# Design review: an antibody Fv against stage V sporulation protein G

The target is stage V sporulation protein G from Fibrobacter: MNYMTMKKAELVAKINELESSINNGNKAAAFDCLSVTNVQVFPFKEGPSIGHMKGLAVVVLNDQMMIRGLRIMDGENGLYVGYPNDPFYKGEDFRCICNPITRLLREHIETCVLEKYQAAIAA

The starting Fv, with heavy chain (HC) and light chain (LC) each numbered sequentially: VH: QVQLVQSGAEVKKPGASVKVSCKASGYTFTDYVVEWVRQAPRQGLEWMGEIYSVEDFPRLNQKFKDRVTMTRDTSTSTVYMELSSLRSEDTAVYYCARADLMEPDLYWGQGTLVTVSS VL: DIVMTQTPLSLSVTPGQPASISCRSSQSLRGSKGKNYLYWYLHKPGQPPQLLIYEASKRFSGVPDRFSGSGSGTDFTLKISRVEAEDVGVYYCMQGGSEQKTFGGGTKVEIK

All structures and binding effects here are computed estimates, and none has been tested in the laboratory.

## 1. HC Ala99 and Leu101

The candidate with histidine in place of HC Ala99 and valine in place of HC Leu101 is predicted to enhance affinity. The alanine rests against target Gly47 and Pro48, whereas histidine reaches Ser49 and Ile50 and hydrogen-bonds to Ser49. Valine gives up leucine's packing and backbone hydrogen bond with target Glu46 and only grazes Lys45. A better fit along this target loop may explain the gain, though neither swap is isolated. Both enter the parent sequence.

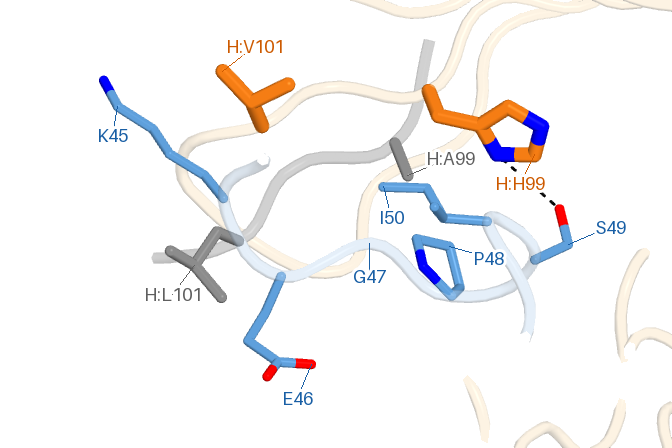
Histidine and valine in place of HC Ala99 and Leu101 beside target Lys45 to Ile50, with old side chains gray, new ones orange and target residues blue. Dashes in these pictures mark polar contacts in a single prediction; the description keeps to bonds found in a majority of the models.

## 2. HC Tyr52

With phenylalanine in place of HC Tyr52, modeled binding is indistinguishable from the parent's. Both rings lie against target Phe44 and Leu56, and phenylalanine adds Met53, while HC His99 loses its hydrogen bond to target Ser49. The hydroxyl appears dispensable on this hydrophobic patch. The parent sequence stays as it is.

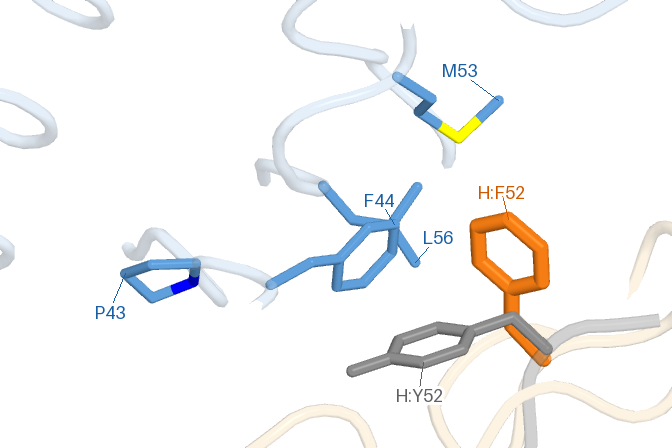
Phenylalanine in place of HC Tyr52, with target Phe44, Met53 and Leu56.

## 3. HC Phe29, Asp31 and Tyr52

Serine in place of HC Phe29, lysine in place of HC Asp31 and phenylalanine in place of HC Tyr52: predicted binding is up. Position 29 has no lasting target contact in either form, and lysine merely brushes target Phe42, where aspartate had no steady partner. Phenylalanine again adds target Met53. Since that swap is neutral alone, the other two probably matter, but the contacts do not show how. All three are carried forward.

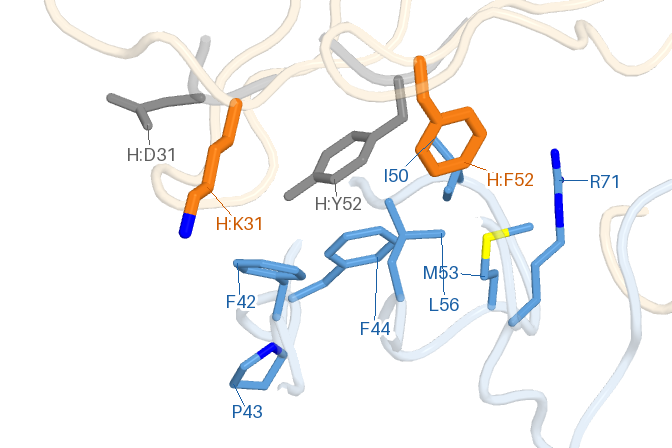
Phenylalanine and lysine in place of HC Tyr52 and Asp31, with target Phe42, Phe44, Met53 and Leu56.

## 4. HC His99

With glycine in place of HC His99, the complex shows essentially unchanged computed binding. In this parent, histidine hydrogen-bonds to the backbone of target Pro48 and leans on Ile50, while glycine just reaches Ser49. HC Arg59 regains contact with target Met53, which may offset the loss. The swap is not adopted.

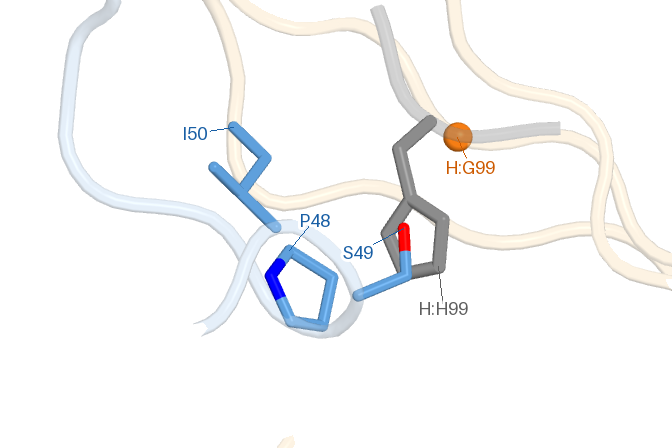
Glycine in place of HC His99, with target Pro48, Ser49 and Ile50.

## 5. LC Glu99

As for arginine in place of LC Glu99, predicted binding is unaffected. Glutamate sits against target Met73, whereas the longer arginine hydrogen-bonds to Asn85 and meets Phe94. The charge reversal seems to trade contacts of similar worth, and the parent keeps glutamate.

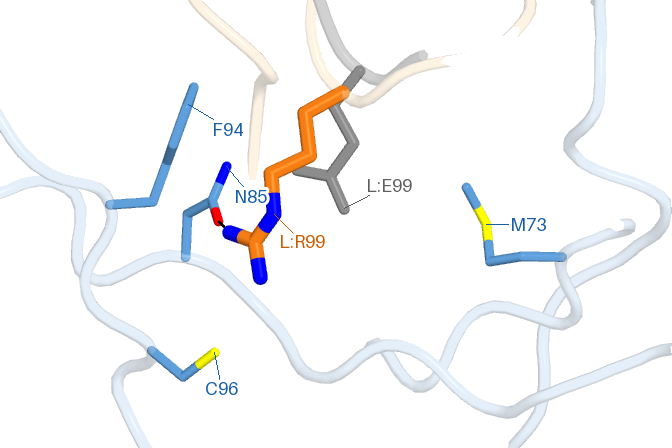
Arginine in place of LC Glu99, with target Met73, Asn85 and Phe94.

## 6. HC Pro58

Isoleucine in place of HC Pro58 is modeled as affinity-enhancing. Neither residue holds a target contact, so the effect is probably indirect, with the loop settling differently once proline's backbone constraint is gone. HC Val54 and HC Glu55 now press against target Phe42, and the glutamate moves its salt bridge from target Arg71 to Arg68. HC framework hydrogen bonds to target Gly91 and Glu92 are lost. Isoleucine joins the parent sequence.

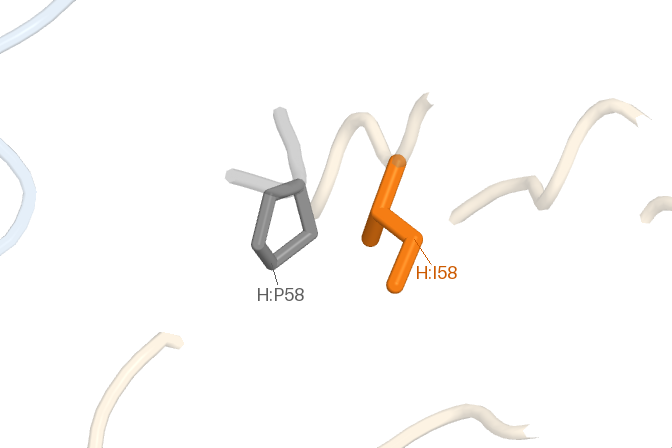
Isoleucine in place of HC Pro58, with no target residue near enough to draw.

## 7. HC Val54 and LC Gly31

Set against the parent, the candidate with threonine in place of HC Val54 and glutamine in place of LC Gly31 has inferior predicted binding. Threonine keeps target Phe42 and Leu56 but loses Phe44. Glutamine, where glycine made only slight contact, lies along target Asp74 and Gly75 and bonds to the Glu76 backbone, yet LC Arg30 loses its packing and salt bridge with Glu76. Either that loss or a hydroxyl in a hydrophobic patch could be responsible. Neither swap is kept.

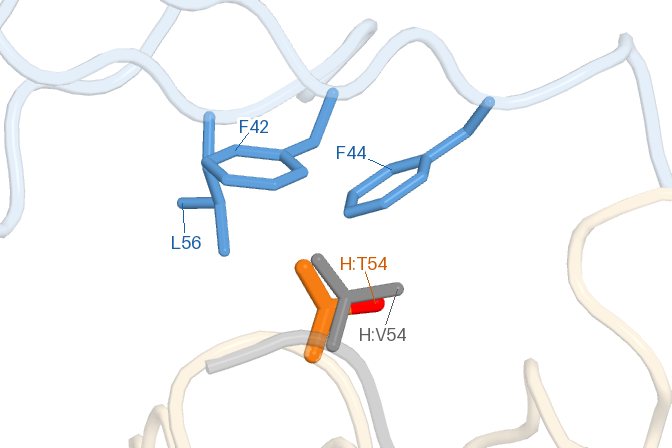
Threonine in place of HC Val54, with target Phe42, Phe44 and Leu56.

## 8. LC Lys35

Glutamate in place of LC Lys35: computed binding is flat. Lysine forms a salt bridge with target Glu46. Glutamate pairs with target Lys54 instead but sits near the acidic Glu46 and Asp74. This surface of mixed charge seems to offer a partner to either sign. Lysine stays.

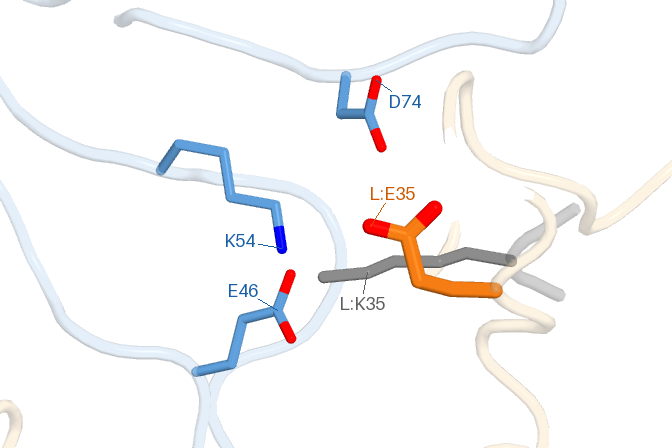
Glutamate in place of LC Lys35, with target Glu46, Lys54 and Asp74.

## 9. LC Glu99

With aspartate in place of LC Glu99, the complex is expected to bind about as before. Glutamate in this parent forms a salt bridge with target Arg71 and touches Met73. The shorter acid keeps only the bridge, suggesting that the Met73 contact adds little. The parent is unchanged.

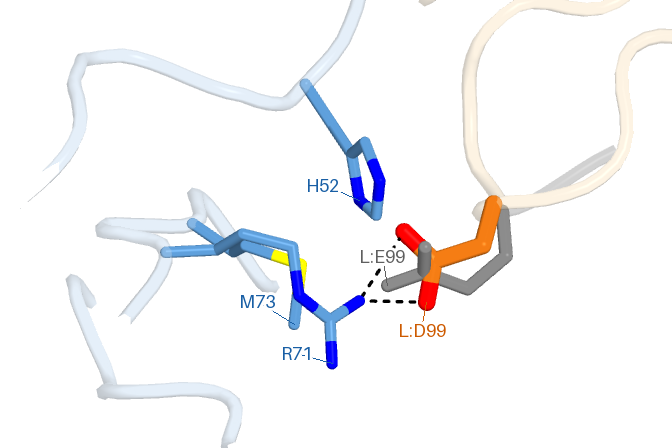
Aspartate in place of LC Glu99, with target His52, Arg71 and Met73.

## 10. LC Tyr39 and Tyr54

For tryptophan in place of both LC Tyr39 and LC Tyr54, modeled binding holds level. At LC 39, the hydrogen bond moves from the backbone of target Gly51 to that of Pro48, and packing shifts from Pro48 and Ser49 to Pro48, Ile50 and Gly51. LC Trp54 keeps target Pro48 and adds Gly47. The target loop appears to accommodate larger rings without benefit, and both tyrosines remain.

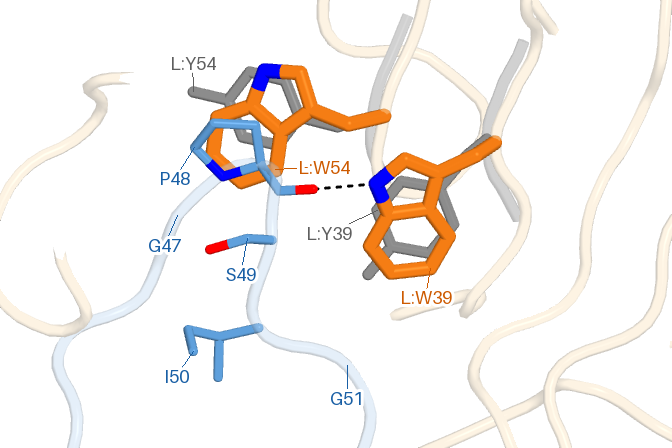
Tryptophans in place of LC Tyr39 and Tyr54, with target Gly47 to Gly51.

## 11. HC Asp105

Methionine in place of HC Asp105 is predicted to preserve affinity. Either side chain only skims target Pro48. The surrounding HC loop gains backbone hydrogen bonds to target Glu46 and Gly47, while LC Lys35 loses its salt bridge and LC Tyr39 lets go of target Pro48 and Gly51. These shifts may cancel. The swap is left out.

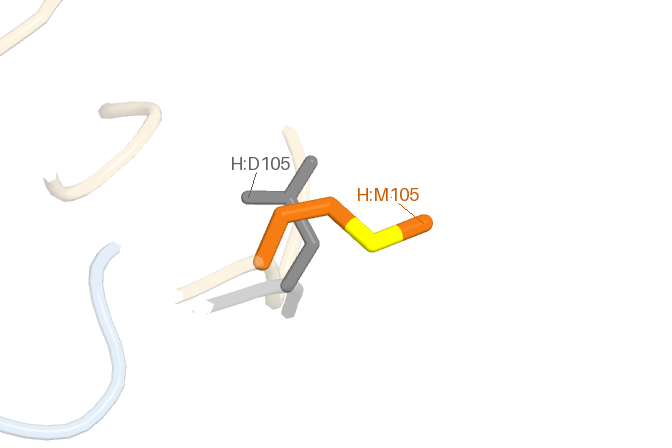
Methionine in place of HC Asp105, with no target residue near enough to draw.

## 12. HC Glu55, LC Ser32 and LC Tyr54

With isoleucine in place of both HC Glu55 and LC Ser32, and histidine in place of LC Tyr54, computed binding falls below the parent's. HC Ile55 touches target Phe42 and Leu56 but cannot keep the Arg68 salt bridge. LC Ile32 retains its backbone bonds to target Asp74 and Gly75 but lacks serine's side-chain bond to Asp74. Histidine stays on target Pro48 and adds a bond to its backbone. Lost polar pairings are a plausible cause, though no single swap can be blamed. None is retained.

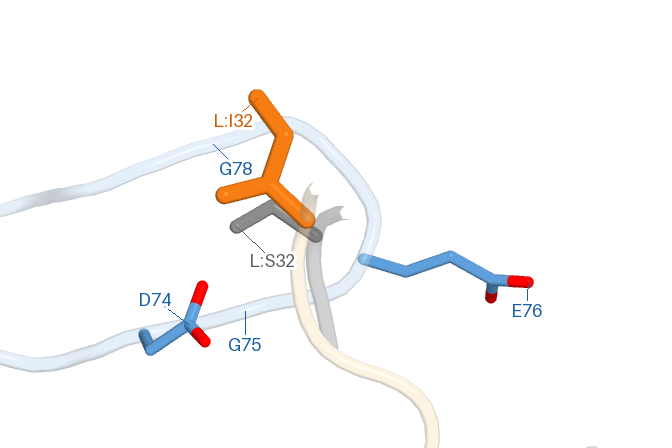
Isoleucine in place of LC Ser32, with target Asp74, Gly75, Glu76 and Gly78.

## 13. HC His99

Glycine in place of HC His99, on the present parent: predicted binding rises. Histidine's packing and hydrogen bond with target Ser49 shrink to a glancing contact. Elsewhere, HC Pro104 meets target Pro48, HC Glu55 reaches target Leu56 and HC Arg59 bonds to target His52, although some LC contacts with the target loop lapse. The same swap is neutral in candidate 4, whose parent differs only in having proline at HC 58, so the freed space may help only alongside isoleucine there. Glycine enters the parent sequence.

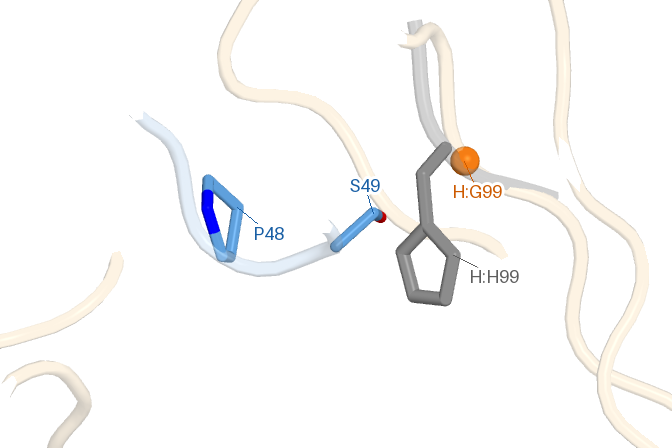
Glycine in place of HC His99, with target Pro48 and Ser49.

## 14. HC Val54

With isoleucine in place of HC Val54, the modeled complex shows much the same binding. Both side chains nestle against target Phe42, Phe44 and Leu56, and HC Glu55 loses its contact with that leucine. Valine apparently fills the site well enough, and it stays.

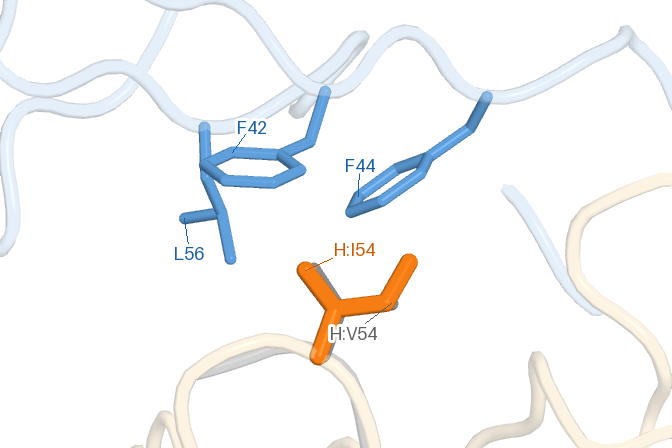
Isoleucine in place of HC Val54, with target Phe42, Phe44 and Leu56.

## 15. HC Phe57 and LC Tyr37

With valine in place of both HC Phe57 and LC Tyr37, predicted binding suffers. HC Val57 keeps target Leu56 and Arg71 but loses Met53. The tyrosine spans target Gly51, His52, Lys54 and Asp74, hydrogen-bonding to the last two, while valine reaches only Gly51. Its loss looks the costlier, but the swaps are not separated. Both are dropped.

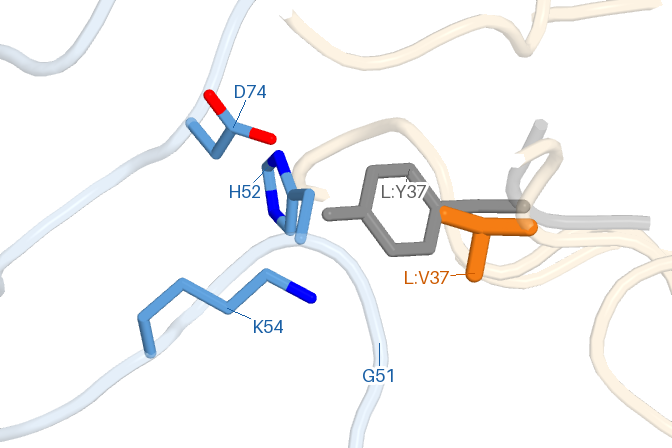
Valine in place of LC Tyr37, with target Gly51, His52, Lys54 and Asp74.

## The resulting design

Candidate 13 is the best overall and is predicted to bind far better than the start. It carries HC Ser29, Lys31, Phe52, Ile58, Gly99 and Val101, with the LC unchanged.

Its sequence: VH: QVQLVQSGAEVKKPGASVKVSCKASGYTSTKYVVEWVRQAPRQGLEWMGEIFSVEDFIRLNQKFKDRVTMTRDTSTSTVYMELSSLRSEDTAVYYCARGDVMEPDLYWGQGTLVTVSS VL: DIVMTQTPLSLSVTPGQPASISCRSSQSLRGSKGKNYLYWYLHKPGQPPQLLIYEASKRFSGVPDRFSGSGSGTDFTLKISRVEAEDVGVYYCMQGGSEQKTFGGGTKVEIK

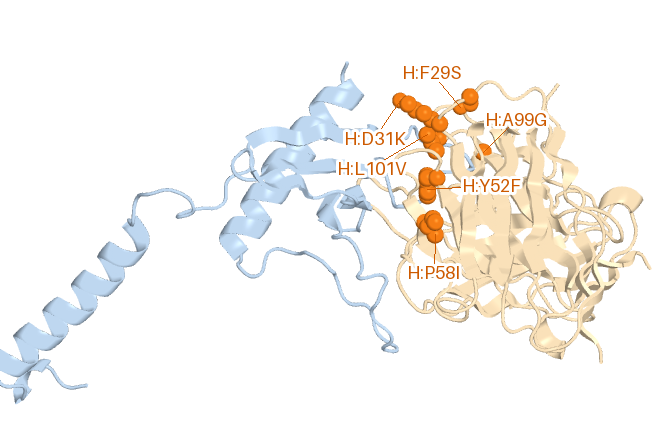
The whole final complex, with the target pale blue, the binder pale orange and side chains that differ from the start as orange spheres.

## What the target wants from a binder

The predictions favor hydrophobic cover over target Phe42, Phe44, Met53 and Leu56, supplied by aromatic rings at HC 52 and 57 and valine or isoleucine at HC 54. Beside these, they favor glutamate at HC 55 to pair with target Arg68, and isoleucine over proline at HC 58. With that isoleucine present, glycine is preferred to histidine at HC 99, and HC Val101 lies against target Phe44 and Ile50.

On the LC, the favored models meet target Lys54, Asp74 and Glu76 with polar partners: tyrosine at 37, serine at 32 and arginine at 30. Tyrosine or tryptophan at LC 39 and 54 suits the loop around target Pro48, and LC 35 and 99 tolerate either charge.

The changes to avoid, each seen only in combination, are a polar residue at HC 54, glutamine at LC 31, hydrophobic replacements at HC 55 or LC 32, histidine at LC 54, and loss of the rings at HC 57 or LC 37.